Researcher: A phenylalanine on a helix, beside a run of strand residues, marks this site on a PqqD family protein from Thiocapsa. My binder is a nanobody, numbered sequentially, as is the target.

Target: MASFKAGLTCRDLDGELIVLDAATGYIHQMNPTGALIWKLLDEGASIESIQTCISHDFDLDQEAARRDVLGFVGQLQRAGLLESMT

Starting nanobody: EVQLVESGGGLVQPGGSLRLSCAASGFTFSDYYMSWVRQAPGKGLEWIGTINTGGSTAYNPSLKSLVTISRDNSKNTLYLQMNSLRAEDTATYYCAAYDGSDLYVHWQDADYWGQGTTVTVSS

Modeller: The structures are computed rather than measured, so every effect on binding is a prediction. Each variant is compared with the template, the best design so far.

Researcher: Is binding better after Y104K in CDR3, or not?

Modeller: It's predicted to be worse. The binder's Y104 hydrogen-bonds to target H28 and lies against H28, M30, F72 and Q75. With lysine there is no reliable pose, perhaps because a charge suits this largely nonpolar patch poorly. The template stays.

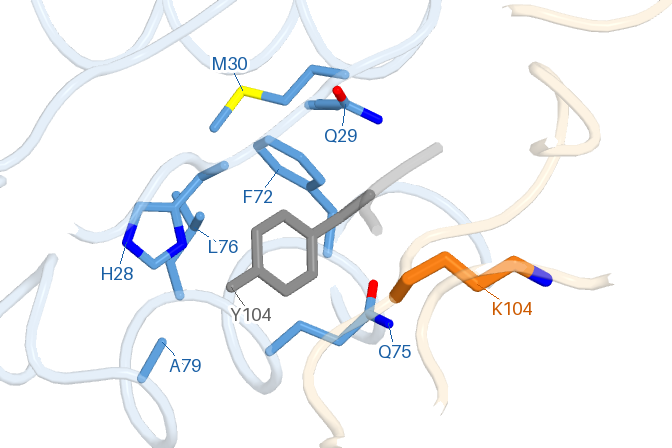
Y104K laid onto the template's pose near target H28, M30 and F72, with the old side chain gray, the new one orange and target residues blue. These views use one predicted model apiece and draw its polar contacts as dashes; the text follows the consensus of the predictions, so the two can differ.

Researcher: Would H106G in CDR3 disrupt binding?

Modeller: No, it enhances predicted binding. Histidine rests against target Y26, whereas glycine only grazes I27 and H28. Elsewhere, binder T50 gains contact with target I18, so removing the ring may let the nanobody settle differently. H106G enters the template.

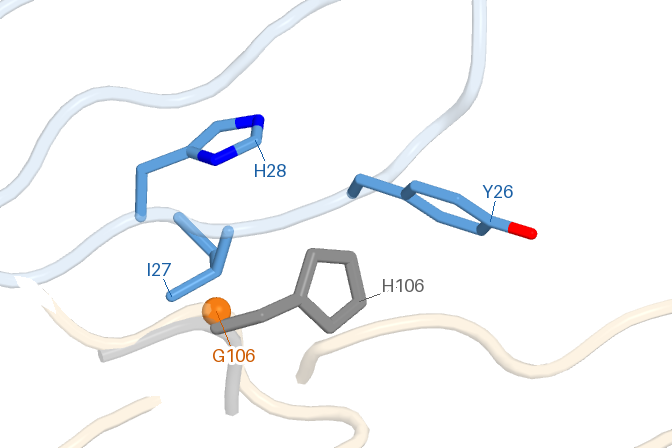
H106G beside target Y26, I27 and H28.

Researcher: Before I put T57W in CDR2 on the order sheet, does it hurt binding?

Modeller: No, it's predicted to be essentially neutral. Either side chain merely brushes target L13. Binder T50 and N52 gain hydrogen bonds to target Q29 and E16, respectively, without evident benefit. T57 stays.

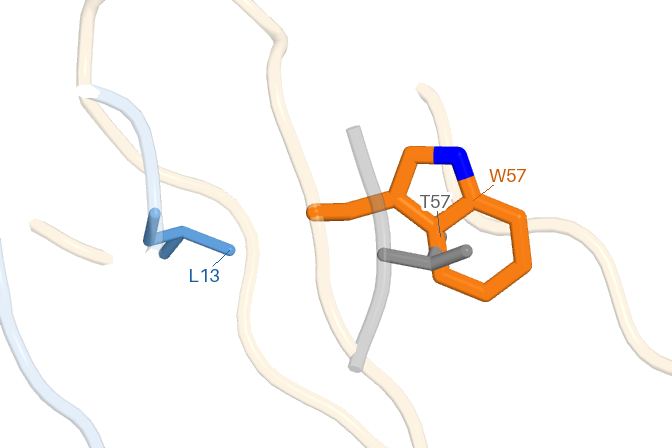
T57W near target L13.

Researcher: Would ordering L103M with Y104S give me a better binder?

Modeller: No, a far worse one is predicted, with no dependable pose. In the template, L103 lies against target T33, G34, D68 and F72, while Y104 covers the neighbouring patch. Serine probably leaves that patch bare, but the two CDR3 mutations can't be judged separately. Neither is kept.

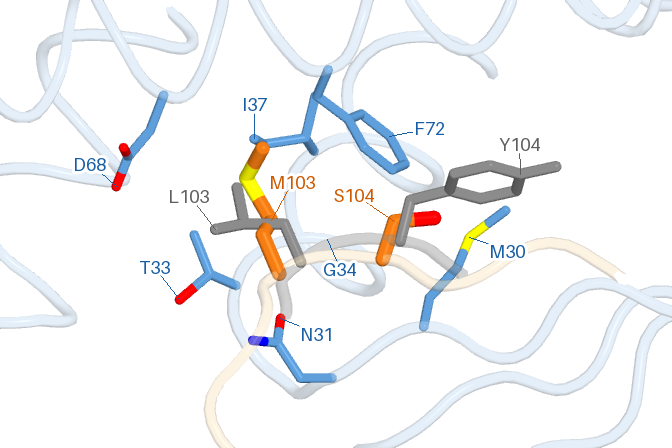
L103M and Y104S with target M30, T33, D68 and F72.

Researcher: Is binding better after Y59E in CDR2, plus L103N and V105T in CDR3?

Modeller: Better, yes, as modelled. Binder E59 just reaches target R11, where tyrosine had no steady contact. N103 keeps the backbone pairing with target N31 and adds a hydrogen bond to it, while giving up G34 and D68. T105 retains valine's backbone pairing with target Q29. No single mutation can take the credit, and all three go forward.

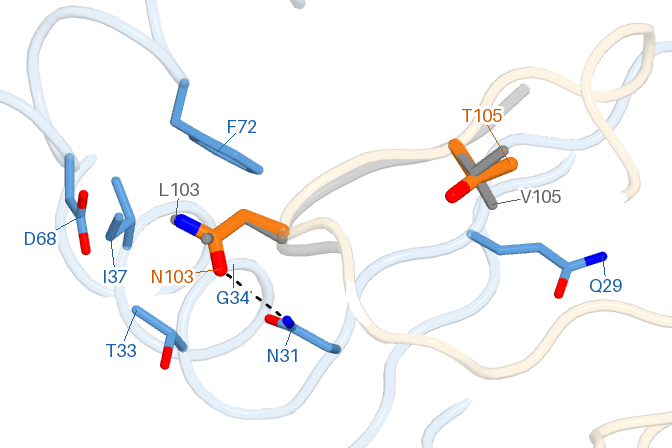
L103N and V105T with target Q29, N31, T33 and F72.

Researcher: Would G106R disrupt binding?

Modeller: No, binding is predicted to improve. Glycine hardly meets the target, while arginine lies against its Y26 and H28, plausibly because a long chain with a flat, charged tip suits aromatic rings. Binder Y33 and P61 gain contact with target L13 and R11, and binder W107 trades contact with Y26 for a hydrogen bond to Q29. R106 joins the template.

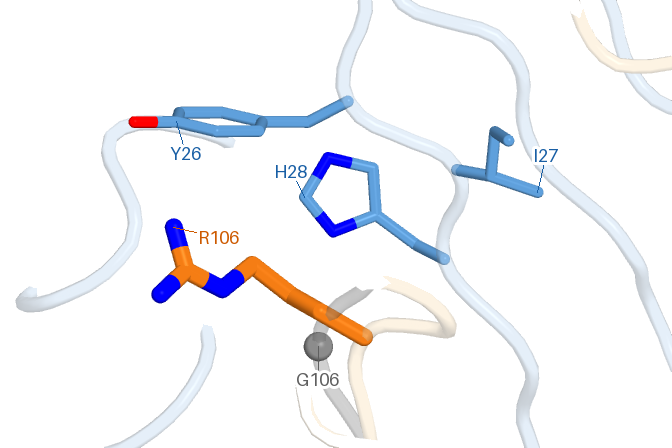
G106R beside target Y26, I27 and H28.

Researcher: Before I order G100Y, D102E and R106G together, do they hurt binding?

Modeller: Yes, predicted binding suffers badly. In the template's CDR3, G100 has no steady contact, D102 makes a backbone hydrogen bond to target N31, and R106 covers target Y26 and H28. The variant has no trustworthy pose. Losing arginine probably contributes, though the other mutations may too. The template stands.

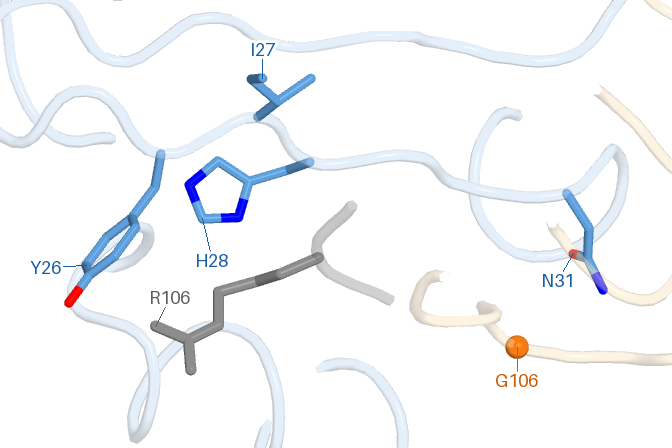
R106G laid onto the template's pose near target Y26, I27 and H28.

Researcher: Would E59Q with R106D give me a better binder than I have now?

Modeller: No, a worse one, by prediction. Q59 loses E59's backbone hydrogen bond to target R11. D106 leaves target Y26 and H28 and only skims I27, and binder Q108 loses its bond to target G25. A short, negative side chain may replace arginine poorly, though this pair doesn't isolate that. Both are dropped.

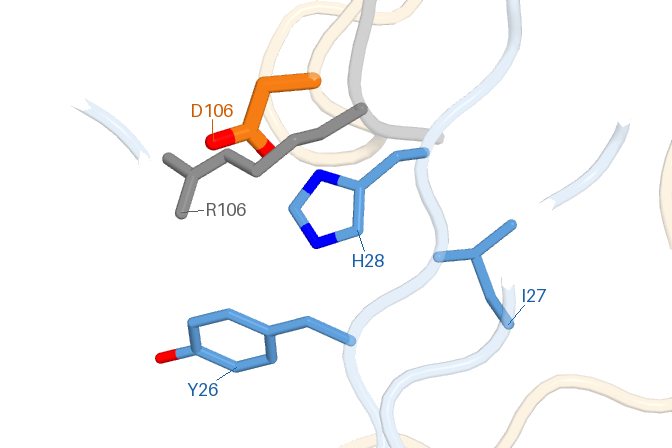
R106D beside target Y26, I27 and H28.

Researcher: Is binding better after Q108L in CDR3, or not?

Modeller: It's computed to be far worse. Glutamine hydrogen-bonds to the backbone of target G25 and I27 and leans on Y26, while leucine holds no steady contact. The amide appears to fasten this end of the loop with bonds a hydrocarbon can't make. Q108 stays.

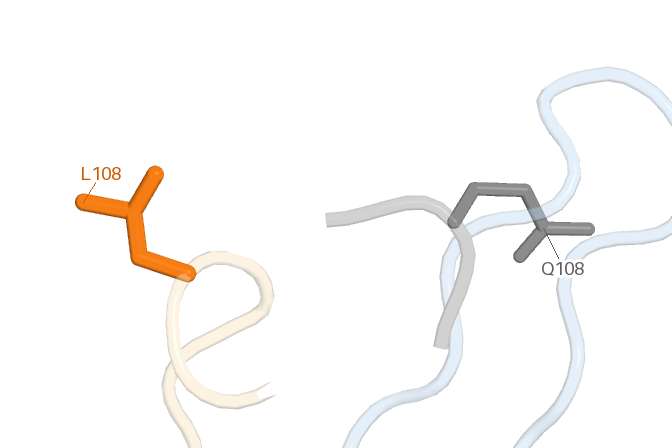
Q108L, with the old binder laid onto the new pose and no target residue close enough to draw.

Researcher: Would Y104R disrupt binding?

Modeller: Yes, predicted binding is severely disrupted. Tyrosine spans target H28, M30, F72, Q75 and L76, and arginine yields no convincing pose. As with lysine, the likely difficulty is placing a charge against nonpolar side chains. The template is unchanged.

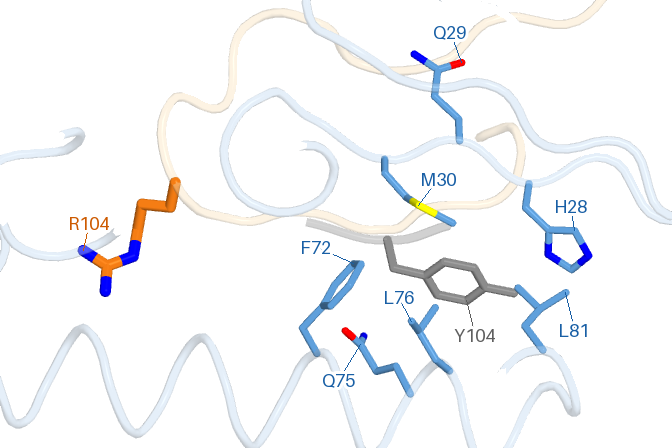
Y104R laid onto the template's pose among target H28, M30, F72 and L76.

Researcher: Before E59S, G100A and Y104I go on the order sheet, does that combination hurt binding?

Modeller: Yes, modelled binding suffers greatly. S59 loses the backbone bond to target R11, and A100 gains one to target N31. I104 still meets target H28, M30, F72 and Q75, but loses L76 and the H28 hydrogen bond. CDR2 contacts shift too, with binder N52 bonding to target E16 instead of D14. The cause can't be assigned to one mutation, and none is kept.

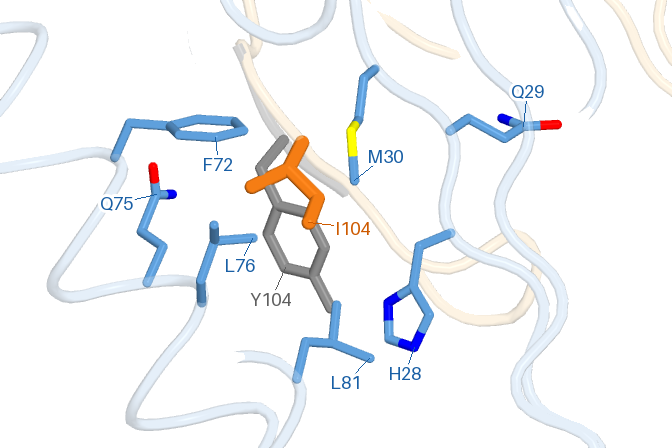
Y104I among target H28, M30, F72 and Q75.

Researcher: Would ordering N52H, Y104M and Q108L give me a better binder?

Modeller: No, expect a far worse one. They replace binder residues that hydrogen-bond to target D14, H28, and the G25 and I27 backbone, respectively, and no reliable pose emerges. Q108L is very damaging alone, so this says little about the other two. The template holds.

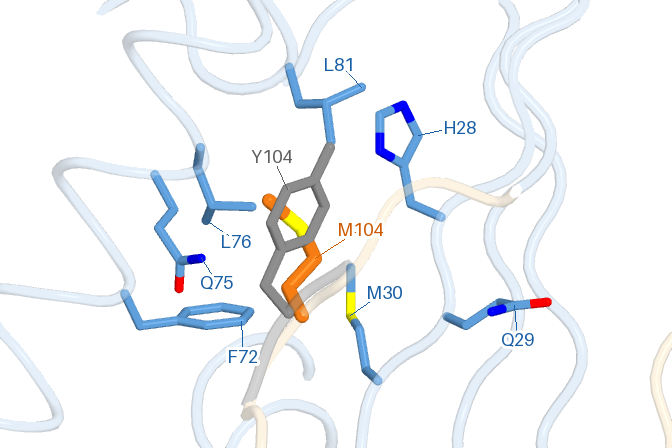
Y104M among target H28, M30, F72 and Q75.

Researcher: Is binding better after E59Y?

Modeller: Not better, but about unchanged in the prediction. Tyrosine only brushes target R11, losing the backbone hydrogen bond, but binder K64 no longer sits near R11's like charge. Those effects may offset each other. E59 stays.

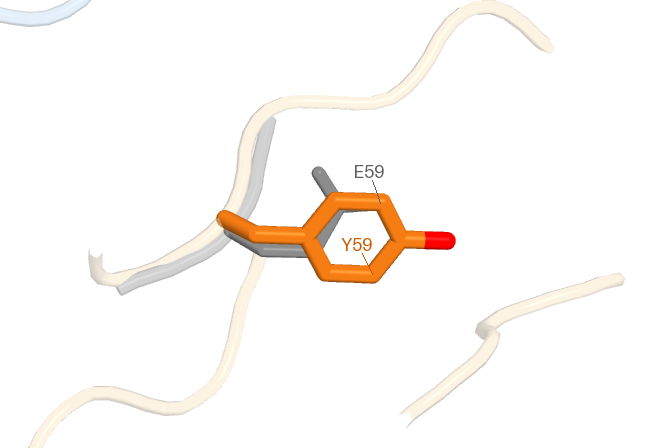
E59Y, with no target residue close enough to draw.

Researcher: Would N52G in CDR2 disrupt binding?

Modeller: Yes, binding is predicted to weaken. Asparagine rests on target L13 and hydrogen-bonds to D14, while glycine scarcely reaches either. The small amide seems well suited to serving both neighbours, and N52 remains.

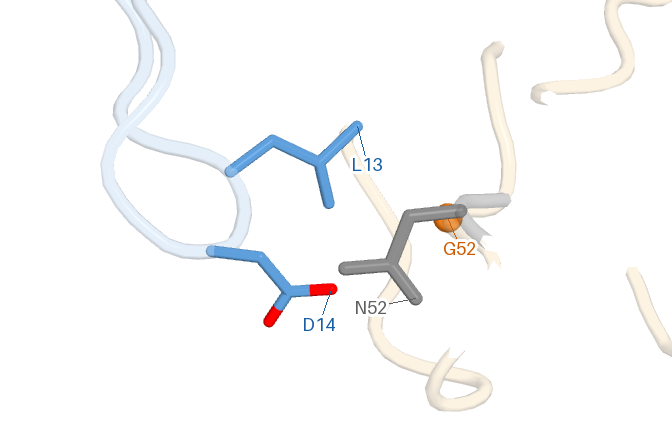
N52G beside target L13 and D14.

Researcher: Before I order S56I, also in CDR2, does it hurt binding?

Modeller: No, it's essentially neutral as modelled. Serine's hydrogen bond to target D14 gives way to isoleucine's packing against the same residue, suggesting that the bond is replaceable. The template keeps serine.

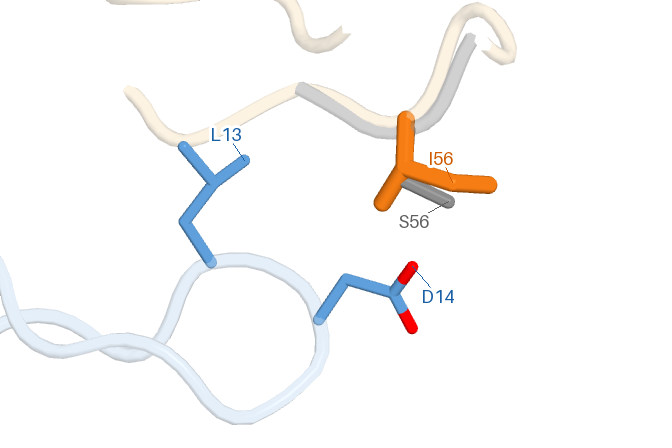
S56I beside target L13 and D14.

Researcher: Would ordering N103L with Y104I give me a better binder?

Modeller: Yes, a better one is predicted. L103 gives up asparagine's extra hydrogen bond to target N31, keeps the backbone pairing and T33 contact, and adds D68 and F72. I104 loses target L76 and the H28 hydrogen bond but still lies against H28, M30, F72 and Q75. The two nonpolar side chains may fit around F72 together. Y104I also appeared in a far worse variant, so its company seems to matter. Both mutations go forward.

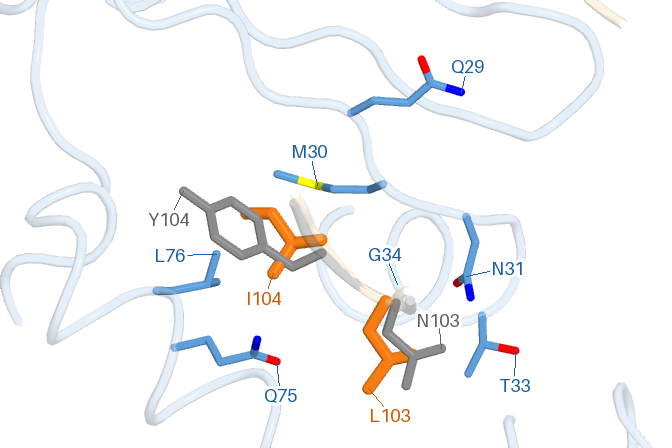
N103L and Y104I with target M30, N31, T33 and Q75.

Researcher: Is binding better after S56L, or not?

Modeller: It's predicted to be much worse. Leucine swaps serine's hydrogen bond to target D14 for packing against L13 and D14. Binder Y33 leaves target L13 for the M30 and N31 backbone, and binder W47 loses target R11 and I18. Since isoleucine was tolerated on the previous template, the lost bond alone is a poor explanation. Leucine's shape may shift the docking. S56 stays.

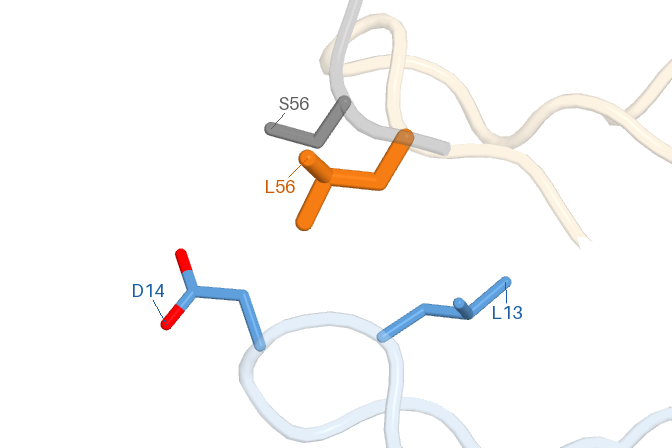
S56L beside target L13 and D14.

Researcher: Would N52Q, R106Y and W107Y together disrupt binding?

Modeller: Yes, heavily, according to the prediction. In the template, N52 engages target L13 and D14, R106 engages Y26 and H28, and W107 pairs with the I27 backbone and hydrogen-bonds to Q29. The variant has no credible pose, so contacts can't show which mutation costs most. None is adopted.

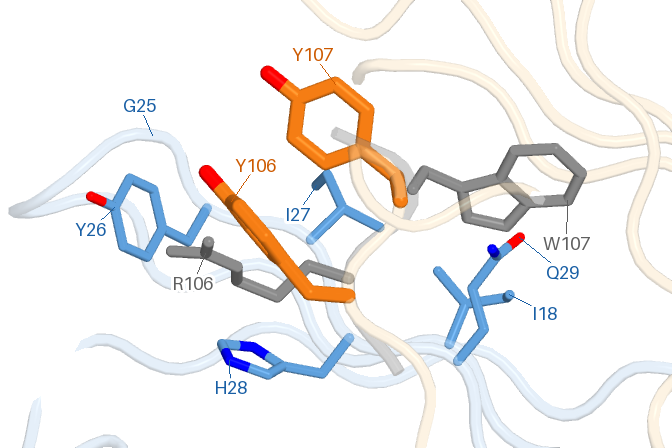
R106Y and W107Y with target Y26, I27, H28 and Q29.

Researcher: Which design is best overall?

Modeller: The one carrying Y59E, Y104I, V105T and H106R, with position 103 back at its starting leucine. It is predicted to bind far better than the start, and its interface is modelled with confidence.

Final nanobody: EVQLVESGGGLVQPGGSLRLSCAASGFTFSDYYMSWVRQAPGKGLEWIGTINTGGSTAENPSLKSLVTISRDNSKNTLYLQMNSLRAEDTATYYCAAYDGSDLITRWQDADYWGQGTTVTVSS

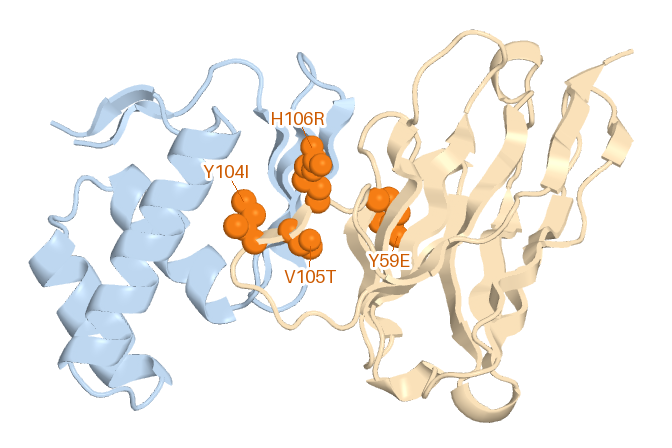
The whole final complex, with the target pale blue, the binder pale orange and side chains that differ from the start as orange spheres.

Researcher: What does this target want from a binder?

Modeller: The predictions favor a CDR3 that runs along the target's strand, with binder positions 103, 105 and 107 pairing backbone to backbone with target N31, Q29 and I27. Nonpolar side chains at binder 103 and 104 cover target F72, with leucine and isoleucine the best pair seen. Arginine at 106 lies over target Y26 and H28, tryptophan at 107 meets I27 and Q29, and glutamine at 108 bonds to the target's backbone.

Outside CDR3, they favor asparagine at binder 52 beside target L13 and D14, while framework W47 covers target I18, L20 and I27. Binder positions 57 and 59 look more tolerant. The predictions argue against a positive charge at 104, leucine at 56 or 108, glycine at 52 and, less certainly, aspartate at 106.